The target was an S46 family peptidase from Bacilli, possibly a single domain of it.

Target sequence: MVTRSELKERAKAGDEDAAKKLEELRAKDREAKRRSRANIKERAKAGDKNAIKSLKNEQAAVNRGVKAYWKRIDAAIEAGDKDALATKQRFQANGYYSGVKNAILKKANLNDLIEIEKAIQEKRKQLKNSNKG

Starting minibinder sequence: MNDFVDFVLSVADEYFESTSEDNDELDSEFIEVLKSFFKVADKKDSDGIEDAEKKLQKELSKYFDDDVQKFLISAFRIFLKSNLE

A model of the two together, with the target as the first chain:
Amino acid sequence: MVTRSELKERAKAGDEDAAKKLEELRAKDREAKRRSRANIKERAKAGDKNAIKSLKNEQAAVNRGVKAYWKRIDAAIEAGDKDALATKQRFQANGYYSGVKNAILKKANLNDLIEIEKAIQEKRKQLKNSNKG
Amino acid sequence: MNDFVDFVLSVADEYFESTSEDNDELDSEFIEVLKSFFKVADKKDSDGIEDAEKKLQKELSKYFDDDVQKFLISAFRIFLKSNLE
Repeated sequence: MVTRSELKERAKAGDEDAAKKLEELRAKDREAKRRSRANIKERAKAGDKNAIKSLKNEQAAVNRGVKAYWKRIDAAIEAGDKDALATKQRFQANGYYSGVKNAILKKANLNDLIEIEKAIQEKRKQLKNSNKG
Repeated sequence: MNDFVDFVLSVADEYFESTSEDNDELDSEFIEVLKSFFKVADKKDSDGIEDAEKKLQKELSKYFDDDVQKFLISAFRIFLKSNLE
């Protein structure tokens, strides 16, 4: 039987049969992972402490990856990388927009909407005057 | 869009290490798909971006659980500046 490593090398060399077999193996692995993950989620809902710990460990790993990314971006900003600065500024601006939109749709009451609308009109006036000069 | 690829790879490194998964398929094939995919997404209007987002989630489902997929899609929207309205 041909190993997965052999299939990868043959697929890189343009062997279409090897690429097809490799994708079939990967699809089988993905399905097995989906079943295992669904089992872990179901066990956690039923109170299985090992399953709950497994889910918490995965969330912590995702959070570590996020923190590691921003640590690298912040270090690049300190070193004067203007592209890294633009990335952080764009991400913060877009994140604020998404958070504001969600707060309006999910949490704002009628009085909040009245005040938000007033602030929007004031900002439009401010920007219109600034752009004109 | 290289920024989003780097973000996904940082998360993926920790995610697969915590699950003790072999991620060599992630290195080459996943990166190529992401790069090609984001080049197309950068050239699309808002409808094309929504279609690109659905295709991205389909590719992410090959490697990540649905909770992580939703998180990465939310990050994608923030990195892409989805308000090109």

All structures and binding effects described here were predicted by computation, not measured in experiments.

The first design made the binder substitution p.Ser10Phe in helix 1, where serine hydrogen-bonded to the backbone of target Gly65 and lay against target Tyr69. So edited, the binder was predicted to bind far less strongly than its parent, the best design so far. No reliable complex emerged, perhaps because the ring was too bulky and could not form that bond.

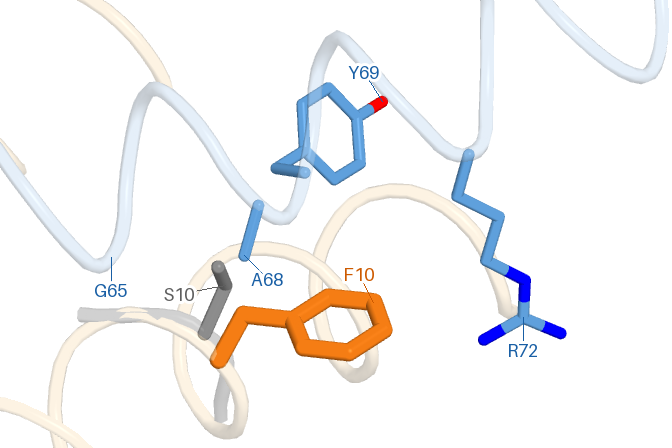
The p.Ser10Phe site near target Gly65 and Tyr69, with the old side chain gray, the new one orange and target residues blue. These views use one predicted model apiece and draw its polar contacts as dashes; a bond that most other predictions lack is treated as absent in the text.

Also in helix 1, p.Phe7Leu replaced a ring resting on target Val66 and Tyr69. After this substitution, predicted binding was much looser. The binder could not be placed confidently, suggesting that leucine, though hydrophobic, lacked the broad aromatic face this patch needed.

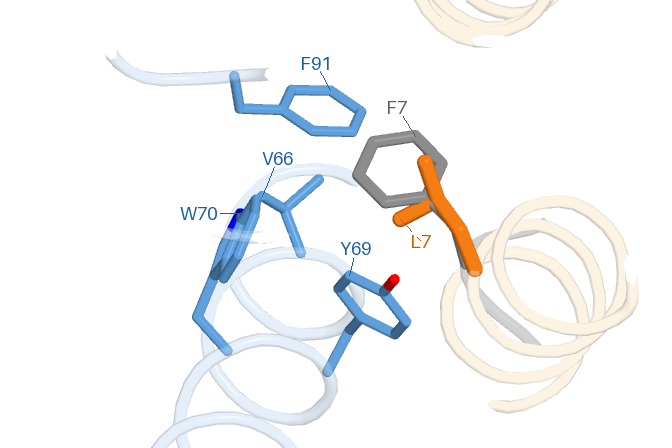
The p.Phe7Leu site with target Val66, Tyr69, Trp70 and Phe91.

One turn along, p.Val11Thr altered a contact with target Val62. The design's computed standing was far below the parent's, with no dependable pose. Threonine has nearly valine's shape, so the likely cost was a hydroxyl in a nonpolar contact.

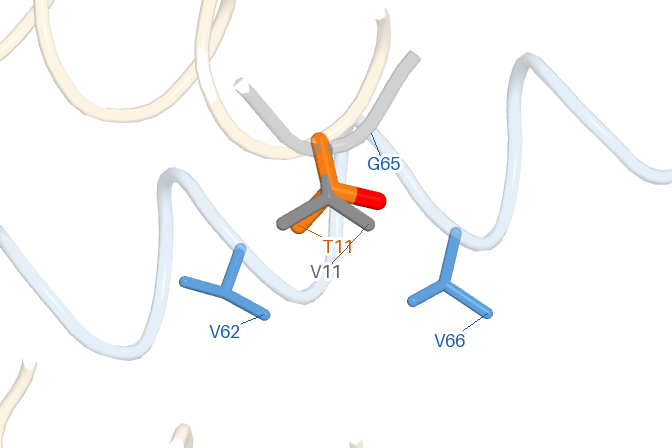
The p.Val11Thr site with target Val62, Gly65 and Val66.

Next came p.Asp3Ala + p.Lys62Glu. Binder Asp3 hydrogen-bonded to target Thr87 and formed a salt bridge with Arg90, while binder Lys62, in helix 3, leaned on target Arg30. As modeled, the pair left binding about the same and was not kept. Ala3 only grazed target Tyr69, but Glu62 gained a salt bridge and a backbone hydrogen bond with target Arg30. Gains may have offset losses, or neither mattered much.

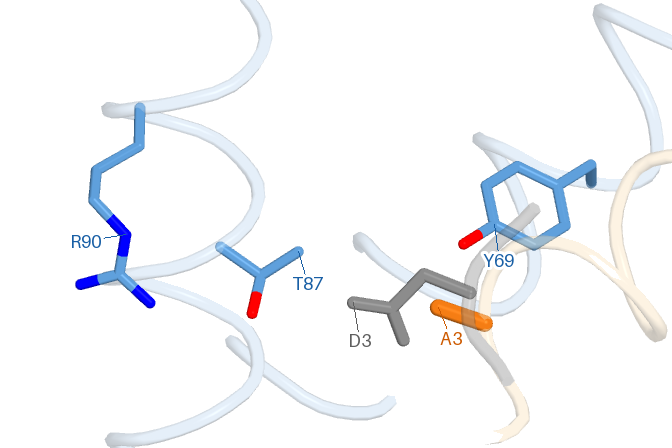
The p.Asp3Ala site with target Tyr69, Thr87 and Arg90.

In p.Val11Ile + p.Ser61Glu, the valine touched target Val62 and the helix 3 serine brushed target Arg34. With both made, recognition was expected to continue essentially unaltered, so the parent stayed. Ile11 spread across target Val62, Gly65 and Val66, while Glu61 found no lasting partner. The extra nonpolar bulk was apparently tolerated.

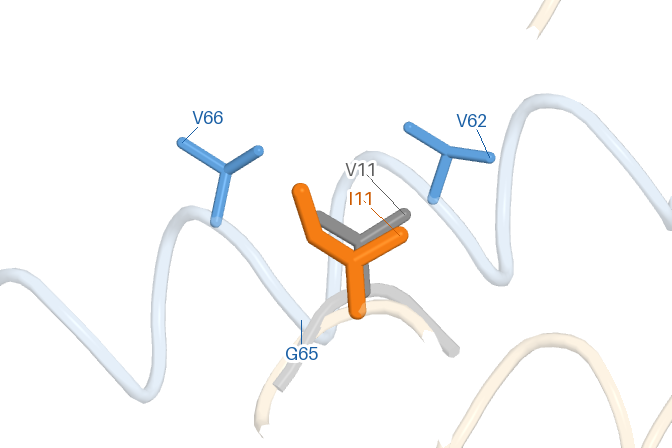
The p.Val11Ile site with target Val62, Gly65 and Val66.

In helix 4, p.Phe79Tyr added a hydroxyl to a ring nestled against target Tyr69 and Phe91. Edited this way, the binder was predicted to bind much less strongly. No trustworthy pose remained, plausibly because the hydroxyl fitted poorly among the aromatic rings.

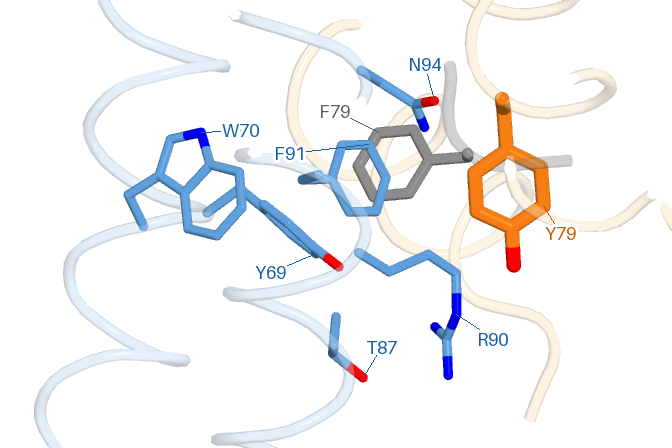
The p.Phe79Tyr site with target Tyr69, Trp70, Arg90 and Phe91.

The substitution p.Asp3Tyr replaced the aspartate that engaged target Thr87 and Arg90. Afterward, the binder was predicted to bind tighter, and it became the parent. Tyr3 lay against target Ile73, Asp83, Ala84 and Thr87, hydrogen-bonded to the Ala84 backbone, and made a backbone hydrogen bond with target Tyr69. Covering this broader surface probably outweighed the lost salt bridge.

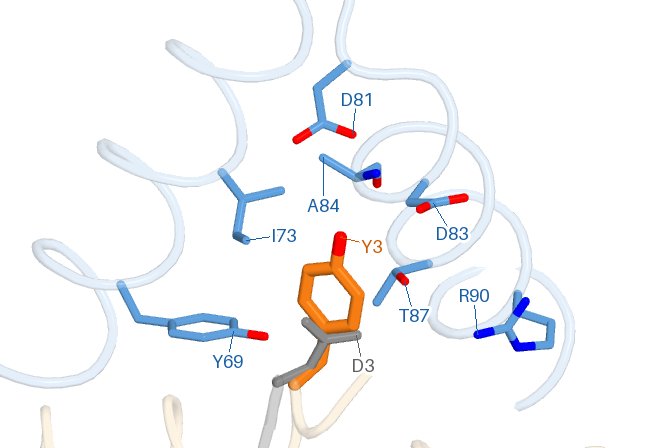
The p.Asp3Tyr site with target Tyr69, Ile73, Asp83, Ala84 and Thr87.

Then came p.Phe16Leu + p.Asp65Asn + p.Ile78Met + p.Asn83Val. Binder Phe16 skimmed target Lys33, and binder Asp65 touched target Arg37 and paired with Lys41. Binder Ile78 met target Phe91 and Asn94, while Asn83 had no steady partner. The set underperformed the parent in the prediction. Met78 kept the old contacts, Leu16 and Val83 held none, and Asn65 traded its salt bridge for a hydrogen bond to target Glu58. Salt bridges to target Lys33 and Arg26 also vanished, so weaker charge pairing may have contributed despite a new bridge to Arg37.

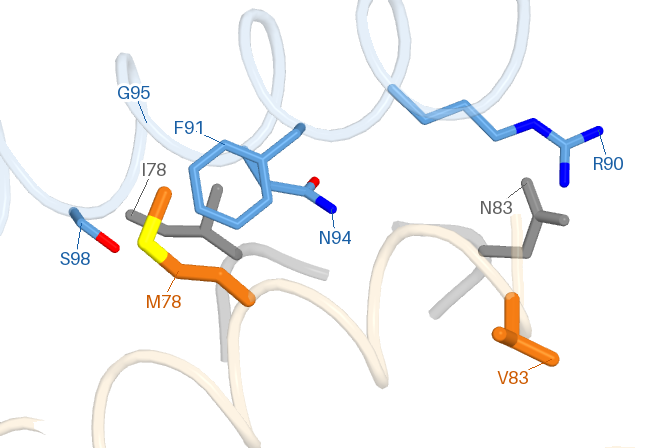
The p.Ile78Met and p.Asn83Val sites with target Arg90, Phe91 and Asn94.

In p.Phe7Tyr + p.Tyr15Asp + p.Glu25Met + p.Tyr63Phe, the original residues contacted, respectively, target Val66 and Tyr69, Arg37 and Glu58, Arg26 and Arg30, and, faintly, Arg37. The combination appeared in the model to impair binding severely, leaving no credible pose. A hydroxyl near target Val66 or an acid near Glu58 could have been responsible, but neither was isolated.

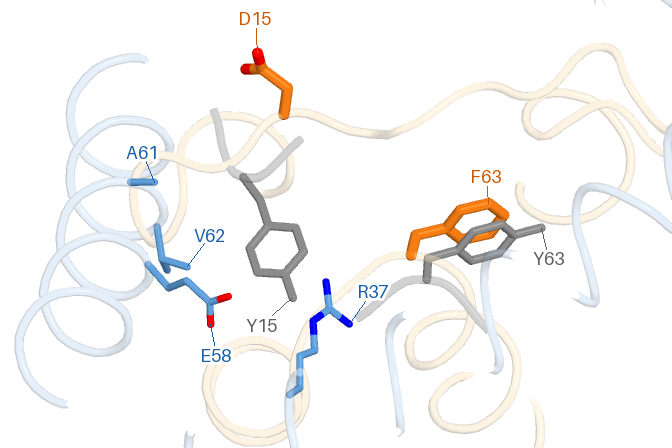
The p.Tyr15Asp and p.Tyr63Phe sites, overlaid on the parent's pose, with target Arg37 and Glu58.

The pair p.Val11Thr + p.Tyr63Trp changed the contact with target Val62 and a glancing one with Arg37. With these made, recognition was expected to deteriorate sharply. The complex was uncertain, as with Thr11 alone, so the threonine may have sufficed to explain it.

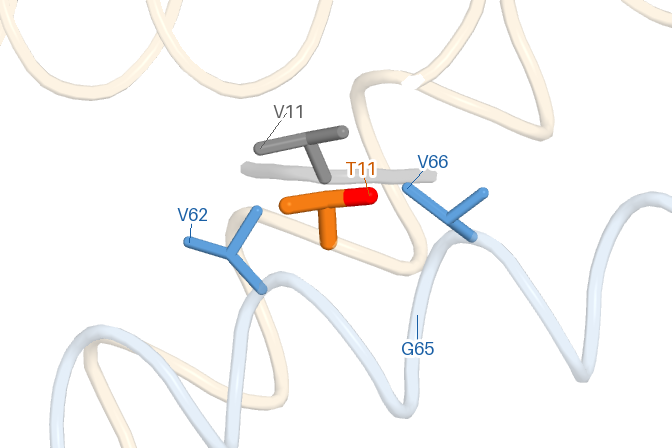
The p.Val11Thr site with target Val62, Gly65 and Val66.

The next design was p.Val11Met + p.Asp22Val + p.Phe71Tyr + p.Ile78Leu. Binder Val11 and Phe71 shared target Val62, with Phe71 also reaching Val66. Binder Ile78 met target Phe91 and Asn94, and Asp22 lacked a stable contact. Thus edited, the binder was predicted to bind far less strongly. Without a reliable pose the cause stayed unclear, though a longer chain and a new hydroxyl may have crowded the target's valines.

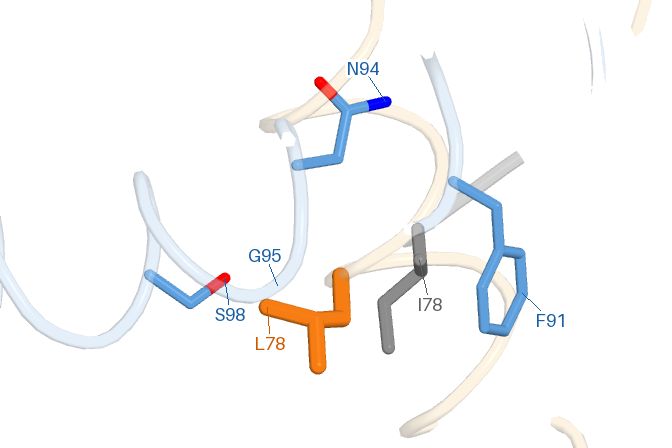
The p.Ile78Leu site, overlaid on the parent's pose, with target Phe91, Asn94, Gly95 and Ser98.

In p.Ser61Glu + p.Ile78Met, the serine had no steady partner, and the helix 4 isoleucine sat on target Phe91 and Asn94. After both substitutions, predicted binding was tighter, making this the parent. Glu61 remained unengaged, while Met78 additionally reached target Gly95 and nearby binder residues gained contacts with target Arg90 and Asn94. Flexible methionine may have seated this end better, although neither substitution was tried alone.

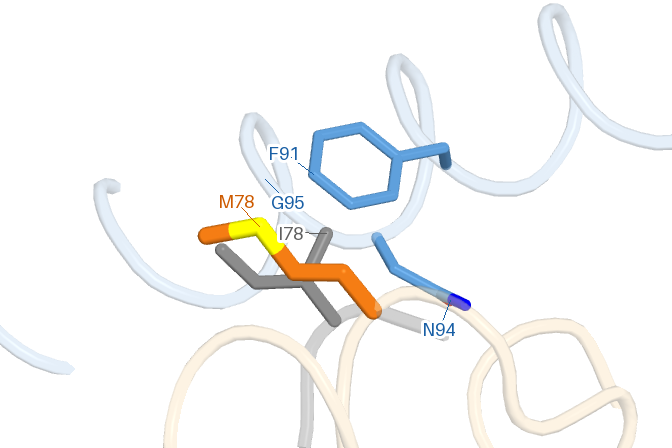
The p.Ile78Met site with target Phe91, Asn94 and Gly95.

Then followed p.Phe4Asp + p.Val11Ile + p.Lys58Leu + p.Lys62Leu. Binder Phe4 and Lys58 held no steady contacts, Val11 touched target Val62, and Lys62 touched target Arg30. The set outperformed the parent computationally and replaced it. Asp4 grazed target Tyr69, and Ile11 covered target Val62, Gly65 and Val66. Both leucines lay against target Arg30, Leu62 also reached Arg26, and binder Glu59 paired with that arginine. Removing positive charge beside these arginines plausibly helped, but credit belonged to the whole set.

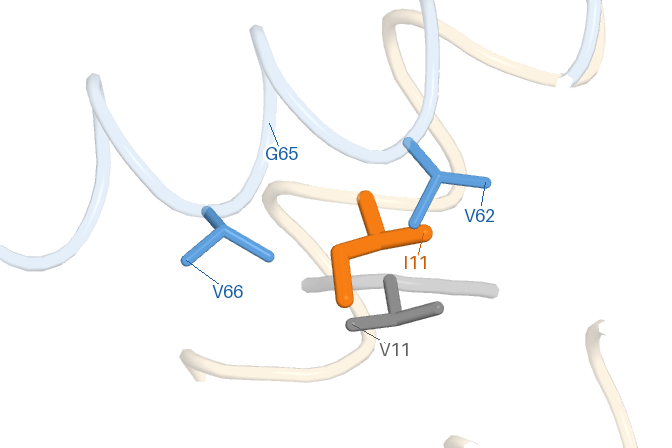
The p.Val11Ile site with target Val62, Gly65 and Val66.

In p.Asp27Trp + p.Ser28Gln + p.Leu58Gln + p.Arg77Thr, binder Asp27 formed salt bridges with target Lys8 and Arg26, and Leu58 rested on target Arg30. Binder Ser28 had no regular partner, and Arg77 brushed target Asn94. As modeled, the set greatly impaired binding. Of the new residues only Gln58 kept steady contact, still with target Arg30 but without the earlier backbone hydrogen bond. Losing the salt bridges of Asp27, and others to target Arg37 and Lys41, probably contributed.

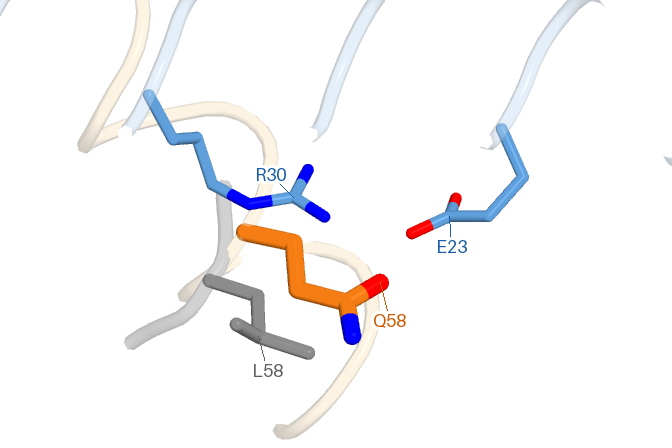
The p.Leu58Gln site with target Glu23 and Arg30.

The substitution p.Phe79Tyr returned in this parent, where the phenylalanine contacted target Tyr69, Thr87, Arg90 and Phe91. With it, recognition was expected to deteriorate. Tyr79 retained only target Arg90, and binder Met78 lost target Phe91, again suggesting that the hydroxyl did not suit this aromatic site.

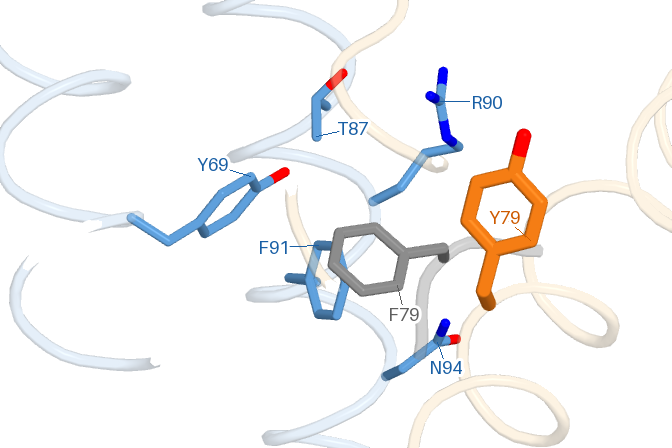
The p.Phe79Tyr site with target Tyr69, Thr87, Arg90 and Phe91.

In p.Tyr15Pro + p.Glu61Leu, the tyrosine lay on target Glu58, and the glutamate by now touched target Arg30 and formed a salt bridge with Arg34. So edited, the binder was predicted to bind much less strongly, with no convincing pose. Proline may have distorted helix 1, and leucine could not pair with a charge.

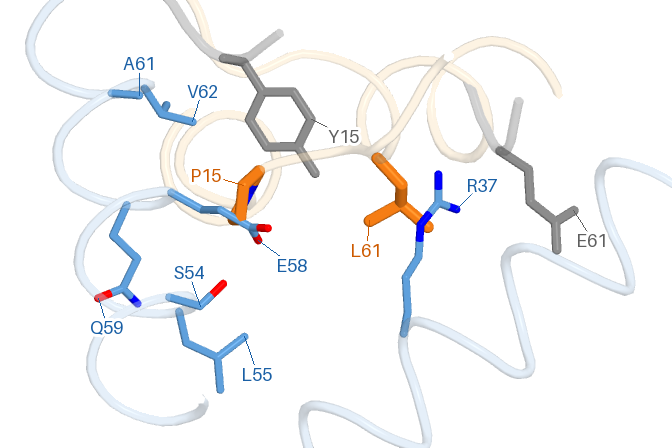
The p.Tyr15Pro and p.Glu61Leu sites, overlaid on the parent's pose, with target Arg37 and Glu58.

Next was p.Ile11Ala + p.Tyr15Arg + p.Asp66Thr + p.Met78Val. The original residues engaged, respectively, the target's Val62 patch, Glu58, Lys41, and the surface from Phe91 to Ser98. After these substitutions, predicted binding was far looser, and placement was unreliable. Shrinking the hydrophobic side chains while removing a salt bridge probably cost too much.

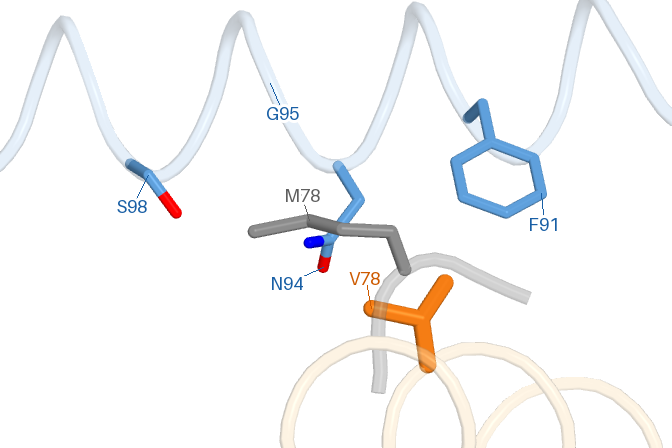
The p.Met78Val site with target Phe91, Asn94, Gly95 and Ser98.

In p.Tyr3Ala + p.Glu61Ser + p.Met78Ile + p.Leu80Phe, binder Tyr3 spanned target Ile73 to Thr87, and Glu61 paired with target Arg34. Binder Met78 covered target Phe91 to Ser98, and Leu80 made a backbone hydrogen bond with target Asn94. The design's computed standing was far below the parent's. Ala3 kept only its backbone bond to target Tyr69, Ser61 lost the salt bridge, Ile78 held only target Asn94, and Phe80 disengaged. Binder Phe79 also slipped off target Tyr69 and Thr87, so the loss was probably cumulative.

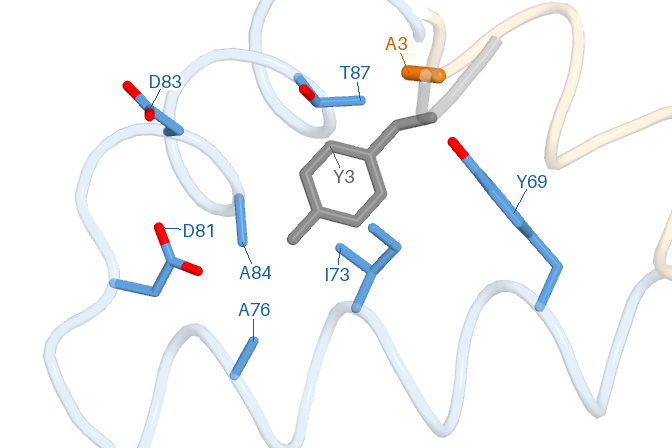
The p.Tyr3Ala site with target Tyr69, Ile73, Asp81, Ala84 and Thr87.

The best design overall carried p.Asp3Tyr + p.Phe4Asp + p.Val11Ile + p.Lys58Leu + p.Ser61Glu + p.Lys62Leu + p.Ile78Met. It was predicted to bind far better than the starting binder, through a confidently modeled interface.

Final sequence: MNYDVDFVLSIADEYFESTSEDNDELDSEFIEVLKSFFKVADKKDSDGIEDAEKKLQLELELYFDDDVQKFLISAFRMFLKSNLE

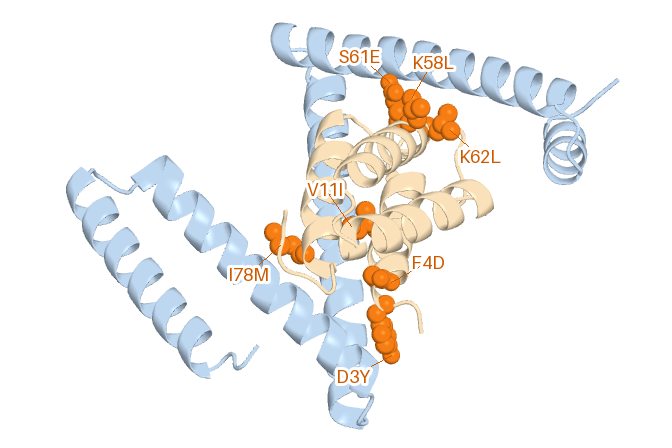
The whole final complex, with the target pale blue, the binder pale orange and side chains that differ from the start as orange spheres.

The predictions favored a nonpolar core over target Val62, Val66, Tyr69 and Phe91. It was built from phenylalanines at binder positions 7, 71 and 79 and valine or isoleucine at 11, with a small serine at 10 beside target Gly65. Tyrosine at binder position 3 extended the interface toward target Ile73 and Ala84. With less certain individual credit, the models also favored methionine at 78 along target Phe91 to Ser98, and leucines at 58 and 62 against target Arg30. Acidic binder residues, including 27, 59, 61 and 65 to 67, complemented target Lys8, Arg26, Arg34 and Lys41. The predictions argued against a bulky ring at binder position 10, leucine at 7 and hydroxyls at 11 or 79, and, more tentatively, against stripping acids from the rim.